Designing a nanobody against a bacterial RNA-binding S4 domain-containing protein

The nanobody covers a surface of this bacterial protein made of one face of a helix, neighbouring loops and the ends of a hairpin of strands. Every structure and outcome here is computed, so the verdicts describe predicted interface quality and none has been tested by experiment.

Target sequence: MMEQAIVIDSDFIRLDALMKLANWANSGGEAKHLIQEGGVRVNGTACLERSKKIRPGDRVSFAAKTLLVTRAAAVSPKQ

Starting nanobody: QVQLQESGGGLVQAGGSLRLSCAASGRTFSIVFMGWFRQAPGKEREFVAAILWRFGYTNYADSVKGRFTISRDNAKNTVYLQMNSLKPEDTAVYYCAALPRGSNPDTSYYWGQGTQVTVSS

Predicted structure:
Amino acid sequence: MMEQAIVIDSDFIRLDALMKLANWANSGGEAKHLIQEGGVRVNGTACLERSKKIRPGDRVSFAAKTLLVTRAAAVSPKQ
Amino acid sequence: QVQLQESGGGLVQAGGSLRLSCAASGRTFSIVFMGWFRQAPGKEREFVAAILWRFGYTNYADSVKGRFTISRDNAKNTVYLQMNSLKPEDTAVYYCAALPRGSNPDTSYYWGQGTQVTVSS
Repeated sequence: MMEQAIVIDSDFIRLDALMKLANWANSGGEAKHLIQEGGVRVNGTACLERSKKIRPGDRVSFAAKTLLVTRAAAVSPKQ
Repeated sequence: QVQLQESGGGLVQAGGSLRLSCAASGRTFSIVFMGWFRQAPGKEREFVAAILWRFGYTNYADSVKGRFTISRDNAKNTVYLQMNSLKPEDTAVYYCAALPRGSNPDTSYYWGQGTQVTVSS
């Protein structure tokens, strides 16, 4: 299973917005259909809720591709 | 249970085209999407293309966008992969895959046996 990281700028992102950010869907309607048809998993479980809040550390899967969601502030330089 | 049978693989010169077919049989009513993956020697299996069964939305790996086209025939439960402008790096065993609808985390893809595509330079 292929896994890649994707970075978000906030504490969470909606699942439908994440699908668009990852270029897995071209529109909100396409994202809605992919999610509601059961083609998207969150942390290994099918998720039918397009507004599901996805947070850093979550894994989202579609078509055997997996995104590890990360946050830009997750890498904090220590001085 | 779903059975998948690929066809259309073979040997082709770089720049050429091939069309792969995958026919699904058995309990096909629950399929969410069908698609294609490929595996080159010594590499992990990678996603190529998928089509969402009900709505026809397509998704492609970046490496094949603009060269490959996935399509389906609803009446025959069949998906096609039209591969144009083939390159030697497209050489792989191509596997058809189907994802059934379900909420069980143990639900897995169904896979075909694969068809060899060889692109010579």

Residues are numbered sequentially along each chain, without an antibody numbering scheme. The target's helix presents Glu30, His33, Leu34 and Glu37, mainly to the binder's CDR2, while the target's Phe62, Ala63, Ala64 and Lys65 form a second patch. All mutations are in the binder. Each design is compared with the working design, the best so far, which is initially the starting nanobody.

1. Problem: The binder's Phe33, in CDR1, rests against the target's Phe62 and Ala63, while its Pro105, in CDR3, grazes the target's Arg41, Gly44 and Thr45. Is F33W with P105Y harmful or helpful? Solution: Helpful, by prediction, and this becomes the working design. Trp33 contacts the target's Ala63, and Tyr105 makes no lasting contact. The binder's Asn59 gains a hydrogen bond to the target's Asn23 backbone, while its Tyr109 loses contact with Ala63 and its hydrogen bonds to the target's Ala63 and Ala64 backbone. The larger ring may reseat the binder, but this pair alone cannot assign credit.

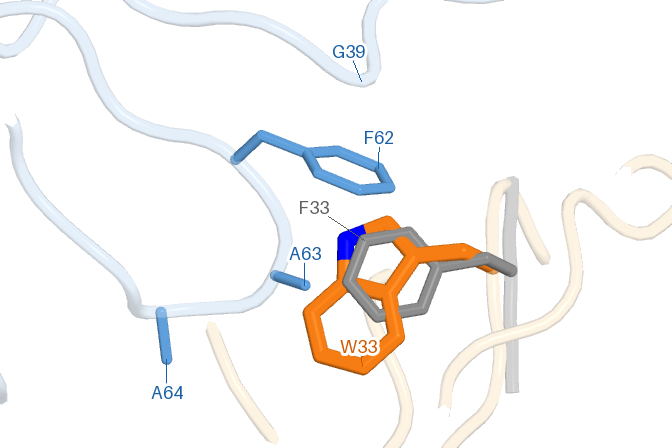
F33W near the target's Phe62, Ala63 and Ala64, with the old side chain gray, the new one orange and target residues blue. In every panel, a dashed line is a polar contact in that particular model; a bond that most other predictions lack is treated as absent in the text.

2. Problem: The binder's Phe55, in CDR2, lies against the target's His33 and Glu37, and its Leu99, in CDR3, skims the target's Gly38, Gly39 and Arg41. Is the interaction likely to be reinforced by F55P with L99R? Solution: No, it is predicted to be severely undermined, and no reliable pose emerges. Proline removes an aromatic face and constrains the loop, while arginine brings positive charge near the target's Arg41. Either could be responsible.

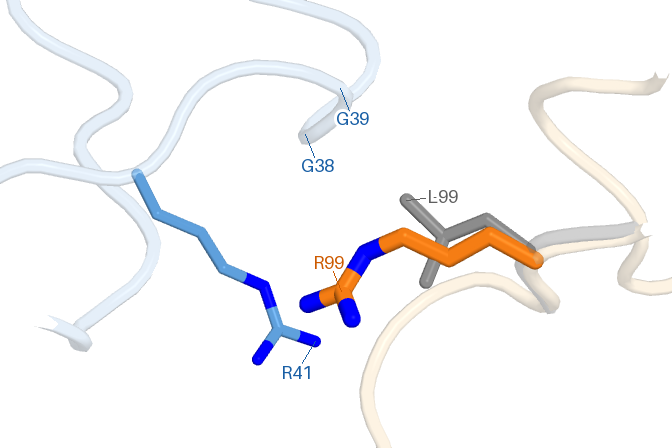
L99R, laid onto the earlier design's pose, beside the target's Gly38, Gly39 and Arg41.

3. Problem: The binder's Tyr57, in CDR2, contacts the target's Glu30 and His33 and hydrogen-bonds to that histidine. How would you describe the impact of Y57S on binding? Solution: Strongly negative, according to the prediction, with the binder's placement left uncertain. Serine keeps a hydroxyl, but is probably too short to offer the same hydrogen bond or cover the helix.

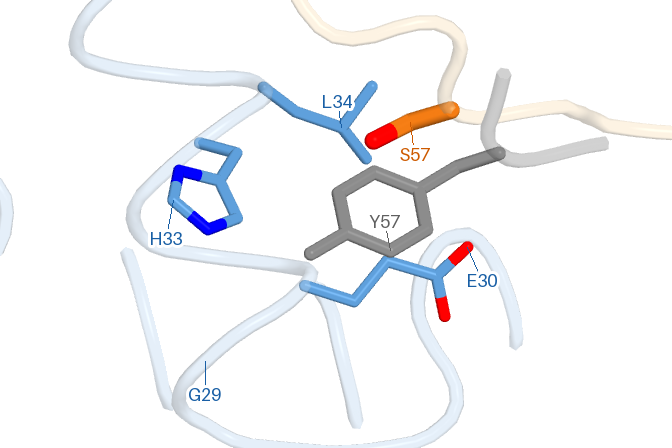
Y57S beside the target's Glu30, His33 and Leu34.

4. Problem: Near the binder's Tyr57, which meets the target's Glu30 and His33, its Asn59 touches the target's Phe62 and hydrogen-bonds to Lys65 and the backbone of Asn23 and Trp24. Is the Y57H plus N59H variant worse at binding than the working design? Solution: Yes, it is predicted to be far worse, with no dependable binding arrangement. Histidine has less reach than tyrosine and a different hydrogen-bonding geometry from asparagine, so both sites may suffer.

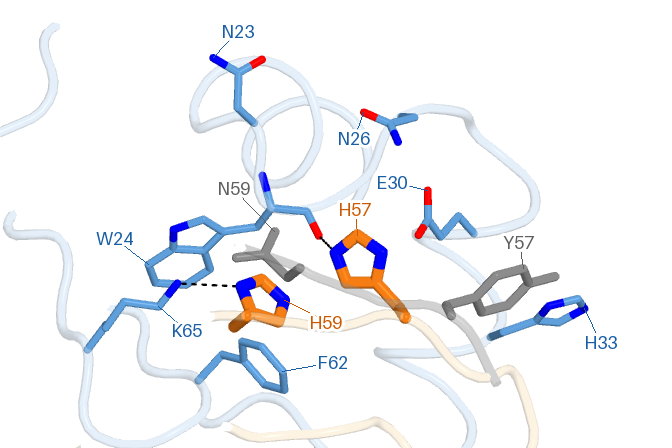
Y57H and N59H with the target's Asn23, Trp24, Glu30, His33, Phe62 and Lys65.

5. Problem: The binder's Leu52, in CDR2, sits against the target's His33, Leu34 and Glu37, and its Tyr57 meets the same helix at Glu30 and His33. Is L52Q with Y57P harmful or helpful? Solution: Very harmful, the prediction suggests, and the complex has no trustworthy pose. Glutamine makes a hydrophobic contact polar, while proline removes the ring and hydroxyl. Their separate costs are unknown.

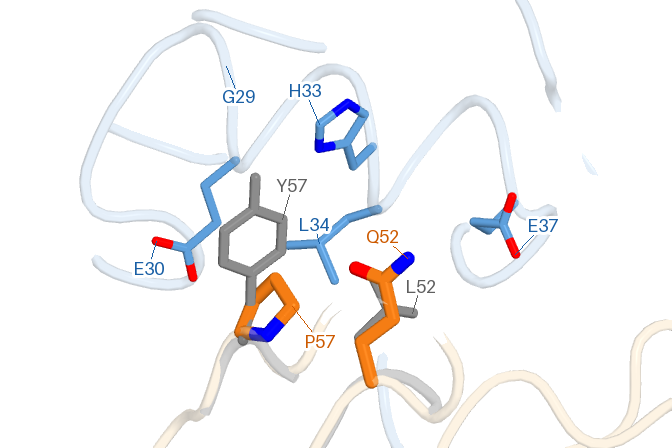
L52Q and Y57P, laid onto the earlier design's pose, by the target's Glu30, His33, Leu34 and Glu37.

6. Problem: The binder's Phe55 covers the target's His33 and Glu37. Is the interaction likely to be reinforced by F55R alone? Solution: No, it is expected to be badly undermined, and the binder finds no convincing position. Although arginine can pair with glutamate, the binder's Arg54 and Arg101 already form salt bridges with Glu37. A flat, nonpolar ring probably serves this spot better than additional charge.

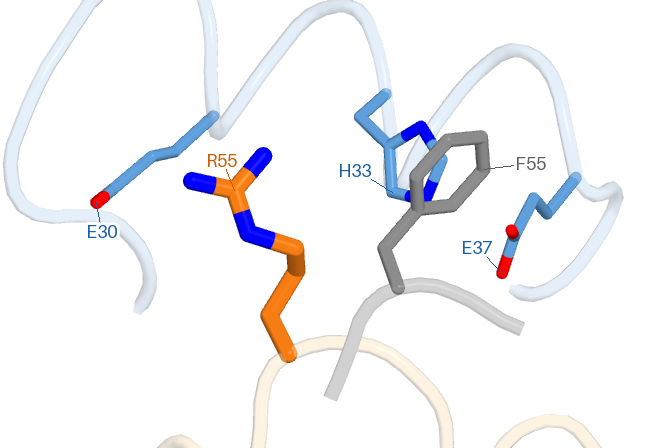
F55R near the target's Glu30, His33 and Glu37.

7. Problem: The binder's Tyr109, in CDR3, leans on the target's Ala64, and its Phe55 on the target's His33 and Glu37. How would you describe the impact of F55L with Y109H? Solution: Sharply negative for predicted binding, leaving the pose unresolved. Leucine stays hydrophobic but lacks a flat ring, which may matter against the target's histidine. The smaller, more polar His109 could also contribute.

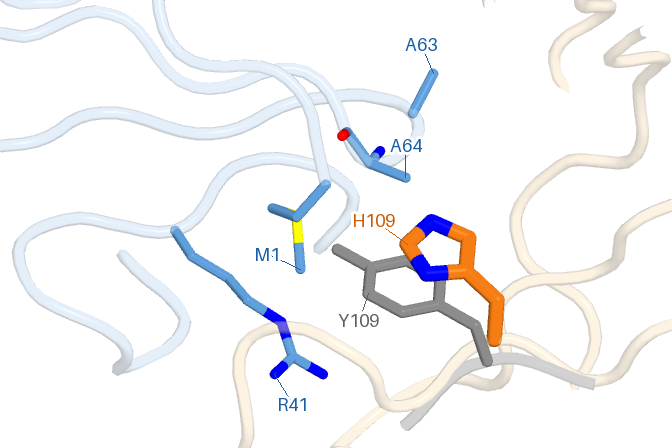
Y109H, laid onto the earlier design's pose, near the target's Arg41, Ala63 and Ala64.

8. Problem: The binder's Trp33 contacts the target's Ala63. Is the W33F variant, which restores the original residue while keeping Tyr105, worse at binding than the working design? Solution: Yes, it is predicted to be worse, and its placement is unreliable. This isolates position 33 and suggests that tryptophan contributes to the gain in design 1, perhaps because its broader ring fills the space by Ala63 better.

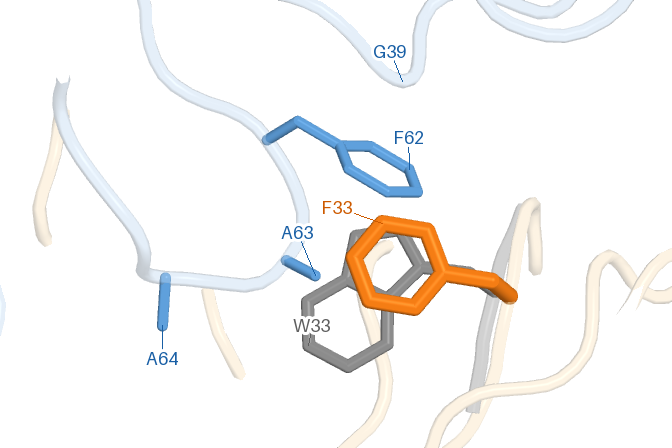
W33F beside the target's Gly39, Phe62, Ala63 and Ala64.

9. Problem: The binder's Val32, in CDR1, touches the target's Glu37 at the end of the helix. Is V32Y harmful or helpful? Solution: Decidedly harmful in the prediction, which yields no credible pose. Tyrosine is much larger than valine and may not fit where the binder approaches the target's backbone so closely.

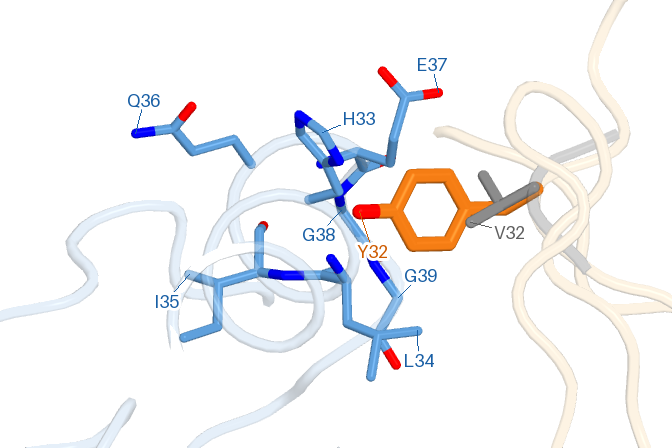
V32Y, laid onto the earlier design's pose, near the target's Gln36, Glu37, Gly38 and Gly39.

10. Problem: The binder's Tyr57 lies along the target's Glu30 and hydrogen-bonds to its His33. Is the interaction likely to be reinforced by Y57K? Solution: No, it is predicted to be greatly undermined, with no well-defined complex. Lysine has length and a charge complementary to glutamate, but these seem a poor substitute for a rigid ring with a positioned hydroxyl.

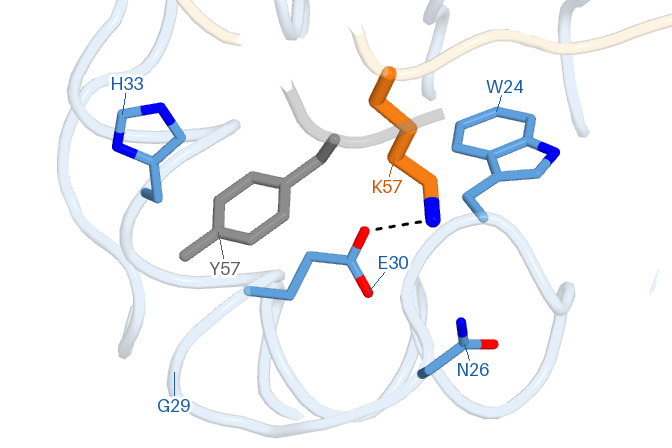
Y57K with the target's Trp24, Glu30 and His33.

11. Problem: The binder's Ala50, at the start of CDR2, only brushes the target's Phe62 and Ala63. How would you describe the impact of A50G? Solution: Heavily negative for predicted binding, and no firm pose is found. Losing the methyl group may leave a gap beside this hydrophobic patch, and glycine may also loosen the binder's backbone.

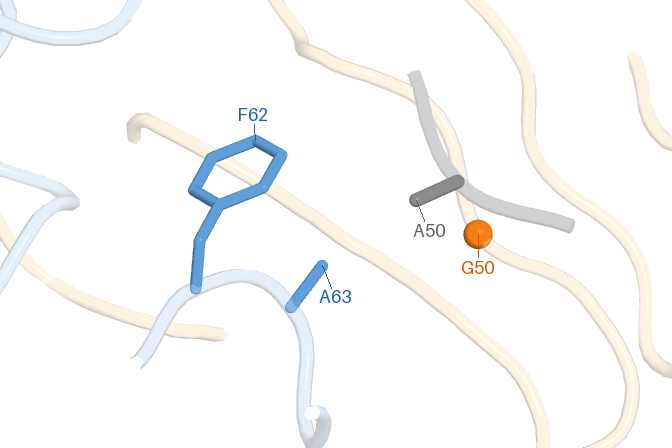
A50G opposite the target's Phe62 and Ala63.

12. Problem: The binder's Trp33 meets the target's Ala63, and its Phe55 meets the target's His33 and Glu37. Is the W33F plus F55T variant worse at binding than the working design? Solution: Yes, far worse by prediction, with the arrangement of the chains in doubt. W33F alone costs less in design 8, so the small, polar threonine probably adds damage by uncovering the helix.

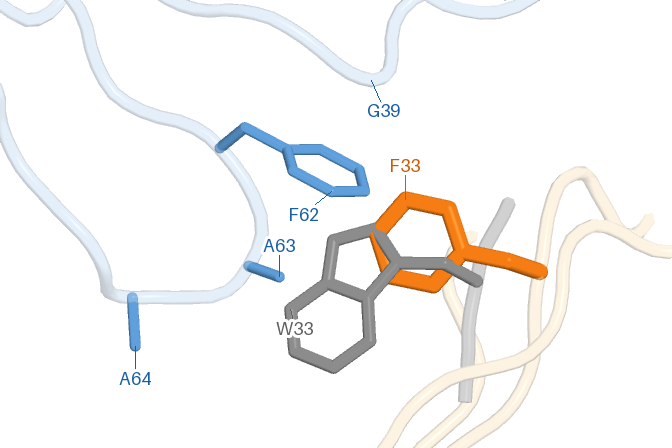
W33F near the target's Gly39, Phe62, Ala63 and Ala64.

13. Problem: The ring of the binder's Trp33 sits against the target's Ala63. Is W33V harmful or helpful? Solution: Seriously harmful, as modelled, and the binder cannot be placed with confidence. Valine fares worse than phenylalanine, which suggests that this position needs size and a broad ring as well as hydrophobicity.

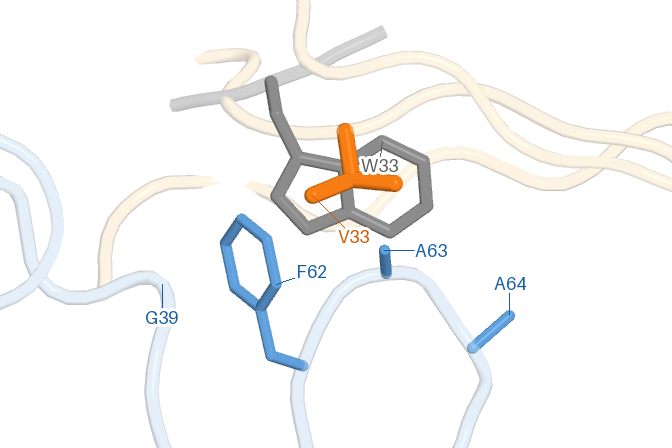
W33V with the target's Gly39, Phe62, Ala63 and Ala64.

14. Problem: The binder's Tyr57 supplies both surface contact with the target's Glu30 and His33 and a hydrogen bond to the latter. Is the interaction likely to be reinforced by Y57V? Solution: No, it is likely undermined, and the predicted pose is uncertain. Valine lacks the ring and hydroxyl, the probable cause. The loss is milder than with serine or lysine, a difference the contacts do not explain.

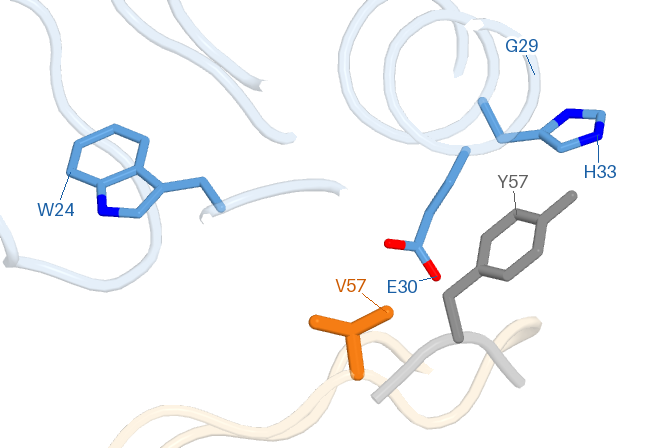
Y57V near the target's Trp24, Glu30 and His33.

15. Problem: In CDR3, the binder's Ser108 lightly touches the target's Arg41, and its Tyr109 rests on the target's Ala64. How would you describe the impact of S108T with Y109L? Solution: Negligible for predicted binding, so the working design is unchanged. Thr108 has no persistent contact, and Leu109 just reaches Ala64. This edge of the interface seems tolerant, which casts more suspicion on F55L in design 7, although His109 is never tested alone.

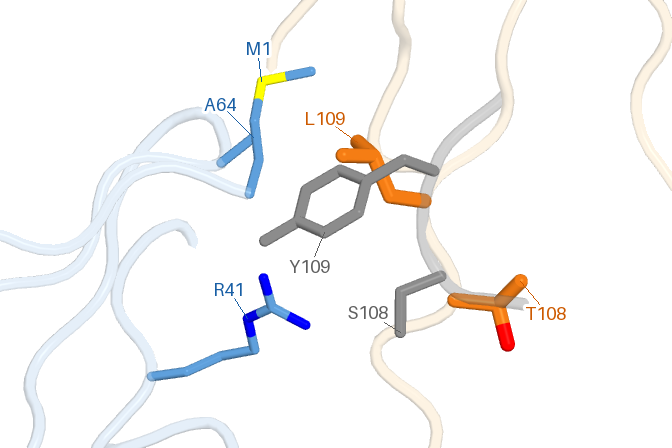
S108T and Y109L beside the target's Met1, Arg41 and Ala64.

16. Problem: The methyl group of the binder's Ala50 makes only faint contact with the target's Phe62 and Ala63. Is the A50V variant worse at binding than the working design? Solution: No, it is predicted to be far better, and it becomes the working design. Val50 fits against both target residues, and the binder's framework Phe37 gains contact with Ala63. Valine probably fills a hydrophobic gap, consistent with the loss seen with glycine.

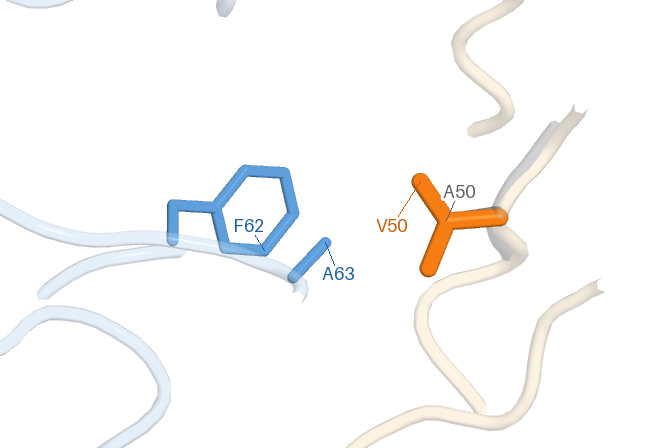
A50V facing the target's Phe62 and Ala63.

The best design overall is design 16, carrying F33W, A50V and P105Y. It is predicted to bind far better than the starting nanobody, with moderate confidence in the modelled interface.

Final sequence: QVQLQESGGGLVQAGGSLRLSCAASGRTFSIVWMGWFRQAPGKEREFVAVILWRFGYTNYADSVKGRFTISRDNAKNTVYLQMNSLKPEDTAVYYCAALPRGSNYDTSYYWGQGTQVTVSS

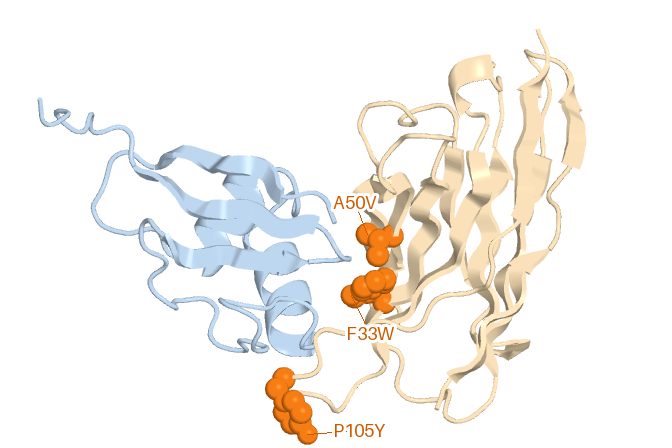
The final complex, with the target pale blue, the binder pale orange and side chains that differ from the start as orange spheres.

Against the target's Phe62 and Ala63, the predictions favor well-filled hydrophobic contact: a large tryptophan at binder position 33 and valine at 50, supported by framework Phe37. Along the target's helix, they favor aromatic side chains, with Phe55 over His33 and Glu37 and Tyr57 hydrogen-bonding to His33, alongside the compact Val32 and nonpolar Leu52.

The best model also keeps salt bridges from the binder's Arg54 and Arg101 to the target's Glu37, and hydrogen bonds from its Asn59 to the target's Asn23 backbone and Lys65, though no design tests these separately. Binder positions 108 and 109 appear more forgiving. The predictions argue against shrinking binder position 33 or 50, putting a bulky ring at 32, or trading the aromatics at 55 and 57 for small or positively charged side chains.